This site asks a binder to cope with two kinds of surface at once: a strand whose backbone offers hydrogen bonds, and neighbouring helices that mix greasy side chains with positive charges. The target is an ABM domain-containing protein from Ustilaginaceae, possibly a single domain of it, and the binder is a 122-residue nanobody. All structures here are modelled, so every effect on binding is a prediction and not a measurement.

Target sequence: MINLVYTLGIQAKRAAEADKIIEMLKRVAARANSDEEPDCHGYIPGRSRDDPNTTIVFEQYDNKGSDVATQKHRAGEDFQALMAQAKGLTTSIDMKFFDHV

Starting nanobody: QVQLQESGGGLVQAGGSLRLSCAASGNISSINAMGWYRQAPGKEREFVASIFSDFYPDYADSVKGRFTISRDNAKNTVYLQMNSLKPEDTAVYYCAVRRNRIWLDGDEADYWGQGTQVTVSS

Numbering runs sequentially along each chain, not by an antibody scheme. The site comprises the target's strand from Thr91 to Lys96, its loop residue Thr90, and its helical residues Arg74, Met83, Ala86 and Lys87. At the start, the nanobody's CDR3 runs along the strand, CDR2 faces the helical surface, and CDR1 reaches target Met95 and Phe97.

Round 1 puts serine in place of Asp58 in CDR2 and asparagine in place of Arg101 in CDR3. Asp58 forms a salt bridge with target Lys87, while Arg101 forms one with target Asp94 and rests against Ser92. The predicted consequence is strengthened binding, and both changes enter the current lead.

Ser58 has no lasting contact, but Asn101 hydrogen-bonds to the target backbone at Thr91 and Ile93 and still meets Ser92. Elsewhere, binder Asp54 gains a salt bridge with target Arg74, and binder Asn100 engages target Asp94 and hydrogen-bonds to Lys96, while some contacts of the binder's Asn32, Phe52 and Phe55 lapse. A short amide plausibly suits the strand backbone, although neither change can be credited alone.

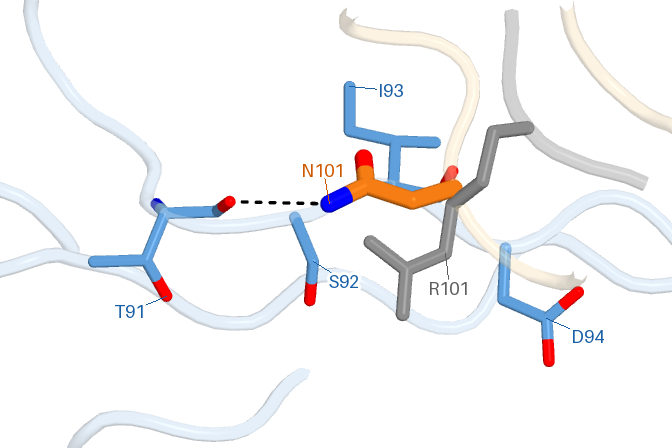
Asparagine in place of Arg101 near target Thr91 to Asp94, with the old side chain gray, the new one orange and target residues blue. Throughout, dashed lines are the polar contacts of just the one model drawn; the text follows the consensus of the predictions, so the two can differ.

Round 2 places phenylalanine at Asn101, the binder residue now bonded to the backbone of target Thr91 and Ile93. For binding to the target, this is predicted to be very harmful. The variant has no reliably modelled pose, perhaps because a bulky ring cannot supply the amide's hydrogen bonds.

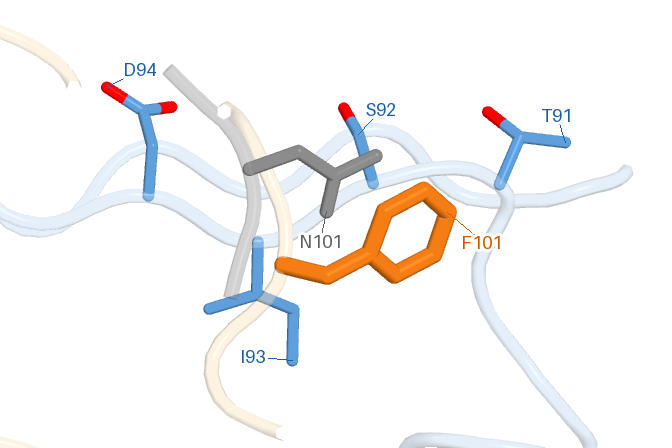
Phenylalanine in place of Asn101, with target Thr91, Ser92, Ile93 and Asp94.

Round 3 brings leucine in place of Phe52 and valine in place of Ser53, both in CDR2. Phe52 lies against target Met83 and Met95, and Ser53 only grazes target Arg74. In this variant, predicted recognition of the target is intact, at about the same level, and the current lead stays. Leu52 makes no steady contact, whereas Val53 settles against target Met95 and Phe97. With smaller gains and losses nearby, the pair may simply exchange one hydrophobic contact for another.

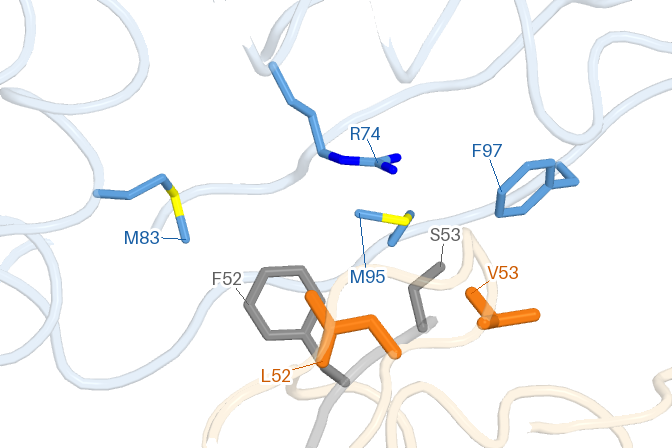
Leucine in place of Phe52 and valine in place of Ser53, with target Arg74, Met83, Met95 and Phe97.

Round 4 combines arginine in place of Tyr56 in CDR2 with glutamate in place of Asp105 in CDR3. Tyr56 touches target Met83, and Asp105 is salt-bridged to target Lys87. Set against the current lead, the variant is expected to bind far more weakly, and its placement is uncertain. Arginine brings positive charge toward an already basic surface, and glutamate's extra length could misalign the salt bridge. Either or both may be responsible.

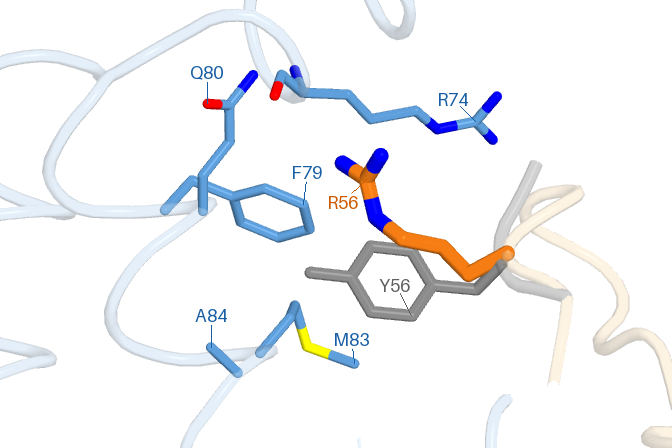
Arginine in place of Tyr56, laid onto the earlier design's pose, with target Arg74, Phe79, Gln80, Met83 and Ala84.

Round 5 tries asparagine in place of Ile102, a CDR3 residue that pairs backbone to backbone with target Ile93 and also leans on it. Binding drops sharply, according to the model, and no dependable pose emerges. Asparagine retains the backbone groups, so the likely cost is a polar side chain in a hydrophobic spot.

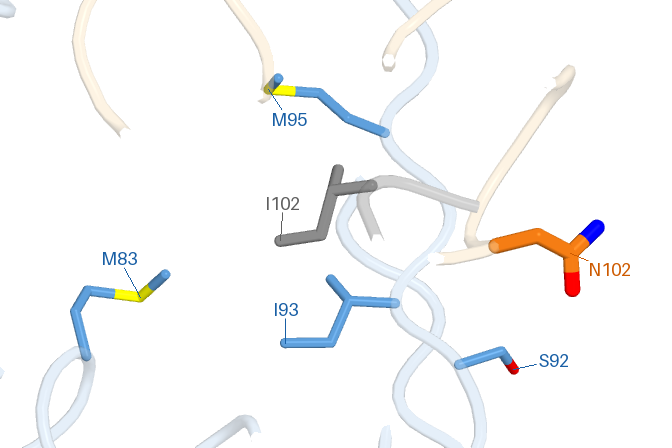
Asparagine in place of Ile102, laid onto the earlier design's pose, with target Met83, Ser92, Ile93 and Met95.

Round 6 introduces serine in place of Phe55 in CDR2 and glycine in place of Asn100 in CDR3. Phe55 contacts target Arg74 and Phe79, while Asn100 touches target Asp94 and hydrogen-bonds to Lys96. The computed consequence is greatly weakened binding.

Ser55 loses hold of the target, and Gly100 makes a backbone hydrogen bond with target Met95. The binder's Tyr56 and Ile102 gain contacts, but its Asp54 salt bridge and Asn101 backbone bonds disappear. Removing the ring, loosening the loop with glycine, or both may unsettle the wider interface.

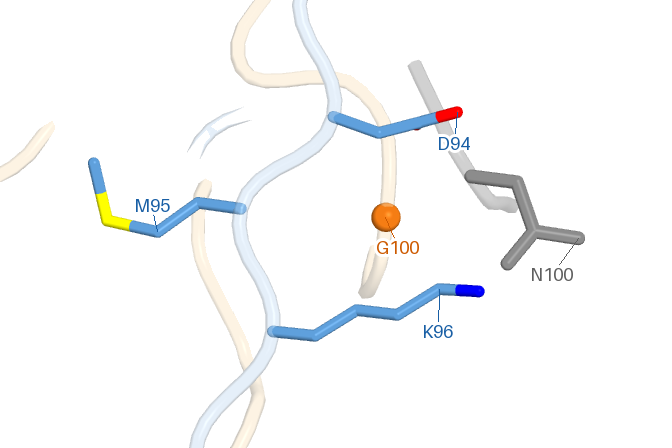
Glycine in place of Asn100, with target Asp94, Met95 and Lys96.

Round 7 sets glycine in place of Asn101 and leucine in place of Ile102, the binder residues that grip the target strand from Thr91 to Ile93. For binding, the pair is predicted to be severely harmful, and the model finds no convincing pose. Glycine lacks the amide, and leucine lacks the β-branching that favors an extended backbone, but their effects cannot be separated.

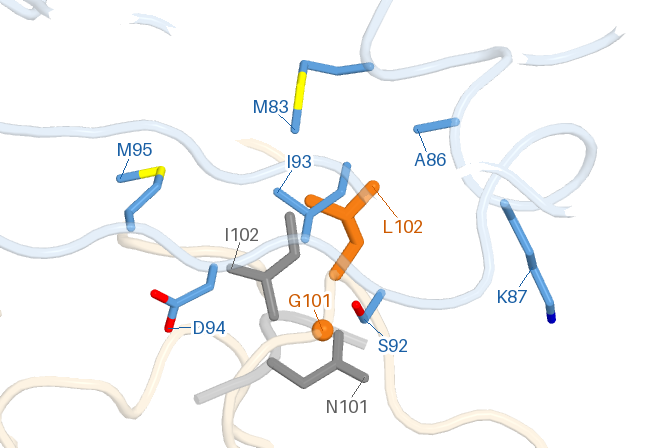
Glycine in place of Asn101 and leucine in place of Ile102, with target Met83, Ala86, Lys87 and Ser92 to Met95.

Round 8 uses methionine in place of Phe52, whose ring rests on target Met83 and Met95. In this variant, predicted recognition is better, and it becomes the current lead. Met52 itself has no persistent target contact, although binder Asn32 now meets target Met95. A flexible side chain may let its neighbours settle, but the contacts do not fully explain the gain: the leucine variant of round 3 acquires the same Asn32 contact without improving.

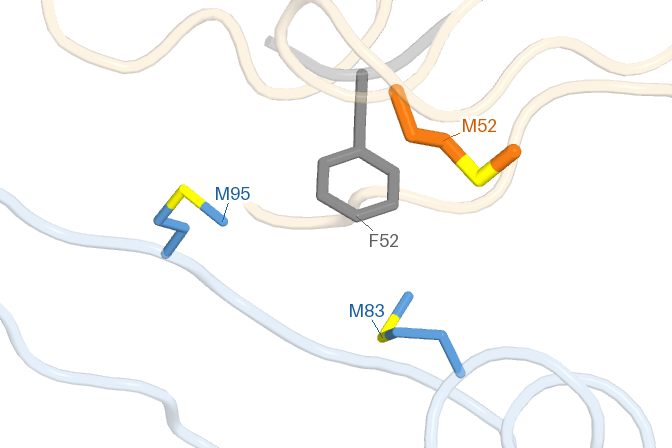
Methionine in place of Phe52, with target Met83 and Met95.

Round 9 puts glutamine in place of Trp103. This CDR3 residue spans the target's helix and strand, touching Ala86, Lys87, Ser92 and Ile93 and hydrogen-bonding to Thr90. Relative to the current lead, the variant is modelled as binding far more weakly, with no trustworthy pose. Glutamine can hydrogen-bond, but it probably cannot replace the broad face of the ring.

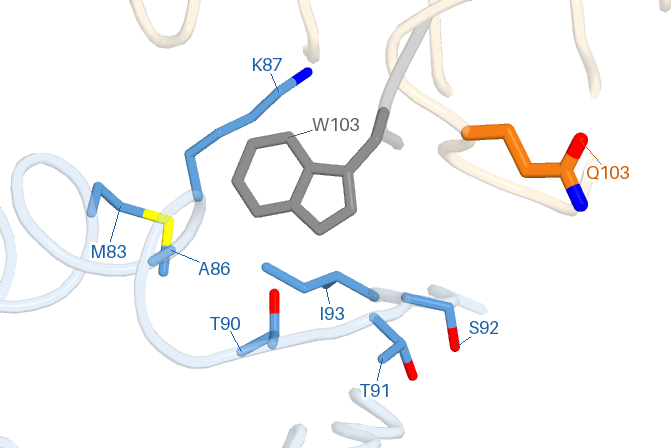
Glutamine in place of Trp103, with target Met83, Ala86, Lys87 and Thr90 to Ile93.

Round 10 tries histidine in place of Asp105, the binder's salt-bridge partner for target Lys87. Predicted binding falls steeply. His105 still touches Lys87 and hydrogen-bonds to it, which suggests that a largely neutral partner is a poor substitute for a negative charge.

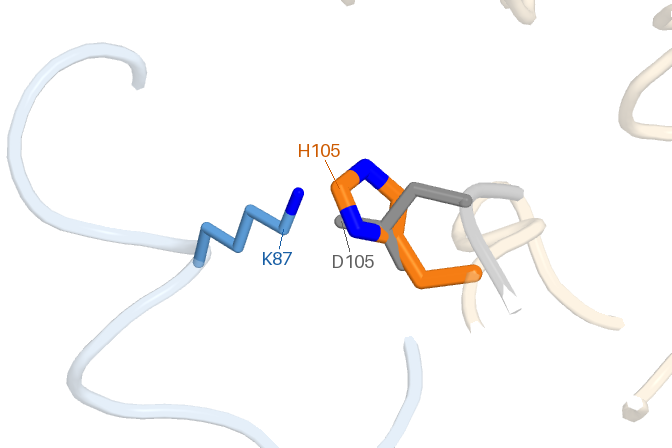
Histidine in place of Asp105, with target Lys87.

Round 11 has leucine in place of Asn100, which sits against target Asp94 and hydrogen-bonds to Lys96. The expected consequence is much weaker binding. Leu100 only brushes target Ile93, Asp94 and Lys96, and the salt bridge from binder Asp54 to target Arg74 is lost, as in the glycine variant of round 6. A polar side chain seems to suit these charged neighbours and may help keep the whole nanobody seated.

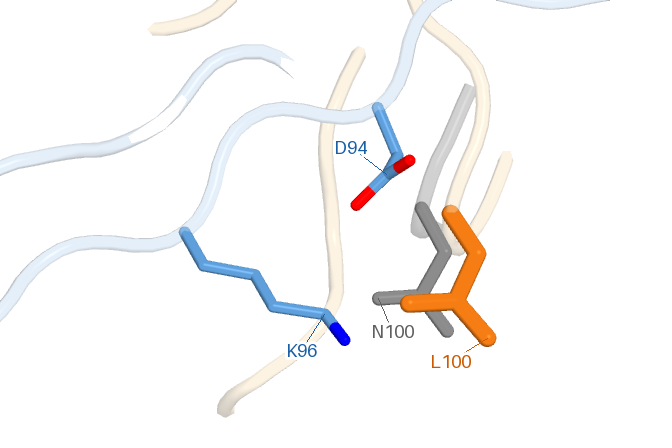
Leucine in place of Asn100, with target Asp94 and Lys96.

Round 12 places alanine at Tyr56, which in the current lead contacts target Met83 and hydrogen-bonds to its backbone. For predicted binding, the change is essentially inconsequential, and it is not kept. Ala56 makes no steady contact, so the ring appears dispensable. Its removal alone is therefore unlikely to explain round 4.

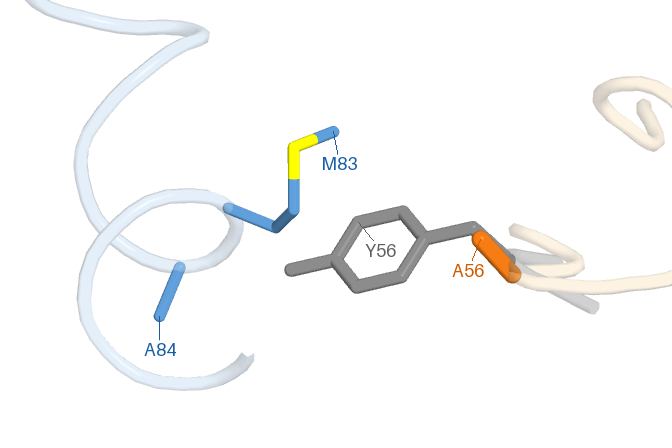
Alanine in place of Tyr56, with target Met83 and Ala84.

Round 13 puts glycine in place of Ser53, which has only a glancing contact with target Arg74. In the glycine variant, computed recognition is better, and it takes over as the current lead. Gly53 merely skims target Met95, so contacts do not account for the result. Added backbone freedom in CDR2 is one possibility.

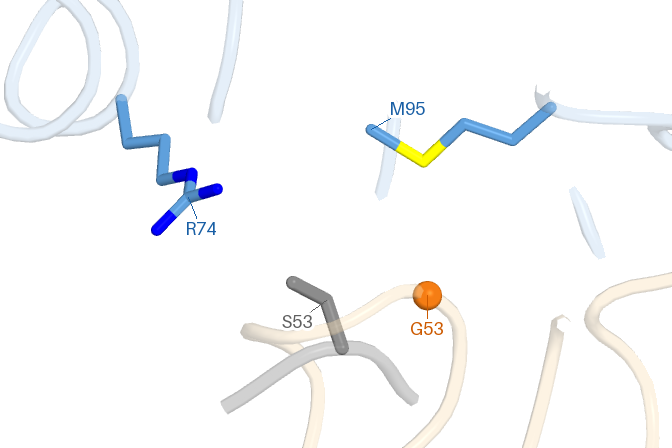
Glycine in place of Ser53, with target Arg74 and Met95.

Round 14 introduces threonine in place of Trp103, the binder's bridge between target Ala86 and Lys87 on one side and Thr90, Ser92 and Ile93 on the other. Compared with the current lead, the variant is predicted to bind far more weakly and cannot be placed with confidence. Threonine is presumably too small to cover this surface.

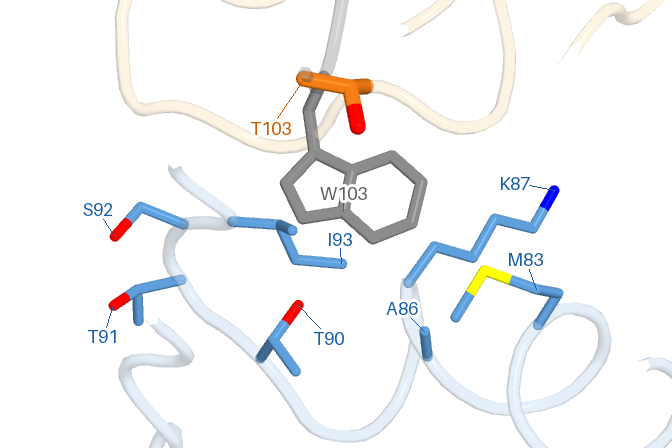
Threonine in place of Trp103, with target Met83, Ala86, Lys87 and Thr90 to Ile93.

Round 15 tries tyrosine in place of the same Trp103, with its contacts across helix and strand. Binding holds about steady in the model, and tryptophan is retained. Tyr103 lies against target Lys87 and Thr90 to Ile93, keeps the hydrogen bond to Thr90, and adds bonds to the backbone of Ala86 and Lys87. Taken with glutamine and threonine, this points to a need for a large aromatic ring bearing a polar group.

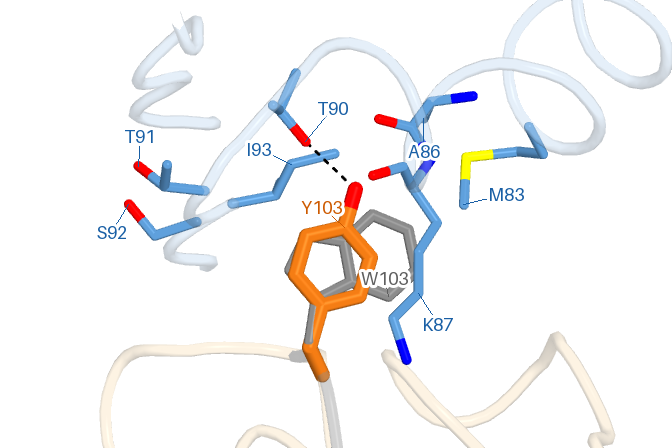
Tyrosine in place of Trp103, with target Met83, Ala86, Lys87 and Thr90 to Ile93.

Round 16 pairs arginine in place of Asn101 with valine in place of Ile102. Asn101 bonds to the backbone of target Thr91 and Ile93, and Ile102 pairs with target Ile93 and now also reaches Met95. The predicted consequence is severely weakened binding, without a reliable pose. Arginine is accommodated in the starting design, so it need not be the sole cause. Losing the amide and shortening the hydrophobic side chain may both contribute.

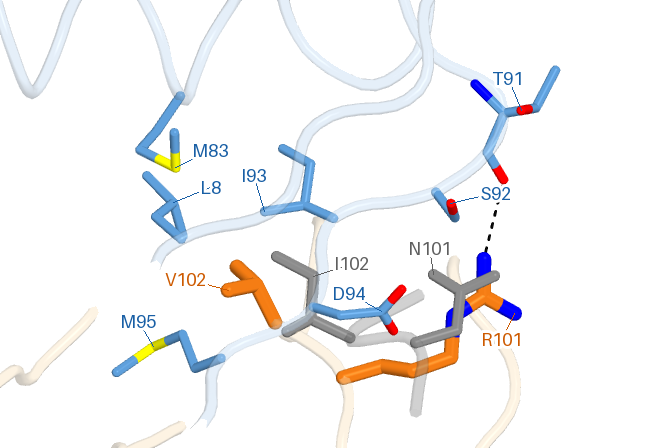
Arginine in place of Asn101 and valine in place of Ile102, with target Leu8, Met83 and Thr91 to Met95.

Round 17 returns to phenylalanine in place of Asn101, now alongside Met52 and Gly53, with the asparagine still bonded to the backbone of target Thr91 and Ile93. For binding, the change is again predicted to be very harmful, and the pose remains unresolved. The altered CDR2 does not appear to compensate for the missing amide.

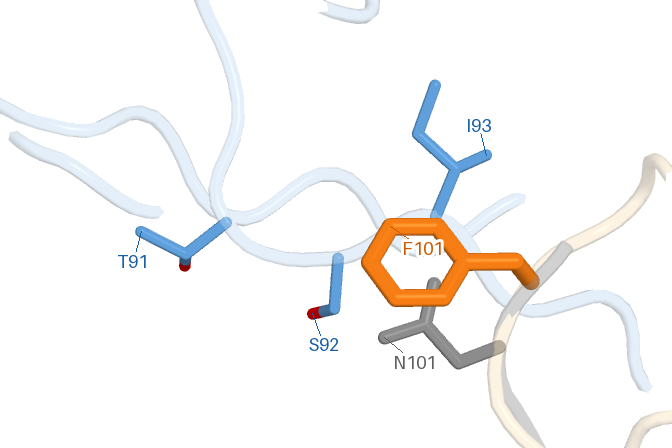
Phenylalanine in place of Asn101, with target Thr91, Ser92 and Ile93.

The best design overall is that of round 13, which carries Met52, Gly53, Ser58 and Asn101. It is predicted to bind far better than the starting nanobody, through a confidently modelled interface.

Final nanobody: QVQLQESGGGLVQAGGSLRLSCAASGNISSINAMGWYRQAPGKEREFVASIMGDFYPSYADSVKGRFTISRDNAKNTVYLQMNSLKPEDTAVYYCAVRRNNIWLDGDEADYWGQGTQVTVSS

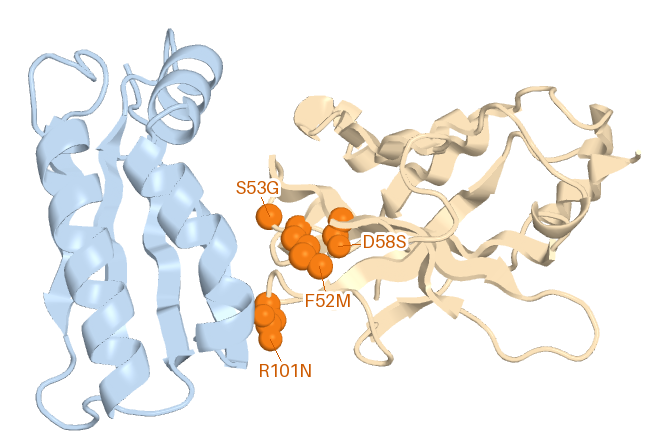
The final complex, with the target pale blue, the binder pale orange and side chains that differ from the start as orange spheres.

The predictions favor a binder whose CDR3 carries the interface along the target strand. They prefer asparagine at binder position 100, beside target Lys96, and at 101, against the backbone of target Thr91 and Ile93. They also favor isoleucine at 102 against target Ile93 and Met95, tryptophan or tyrosine at 103 between helix and strand, and aspartate at 105 opposite target Lys87. In support, binder Asp54 and Phe55 meet target Arg74 and binder Asn32 holds target Met95, although none is tested alone.

CDR2 offers more freedom, with methionine favored at 52, glycine at 53, and the ring at 56 optional. The predictions argue against leucine at 100, phenylalanine at 101, a polar side chain at 102, non-aromatic replacements at 103, and giving up the negative charge at 105.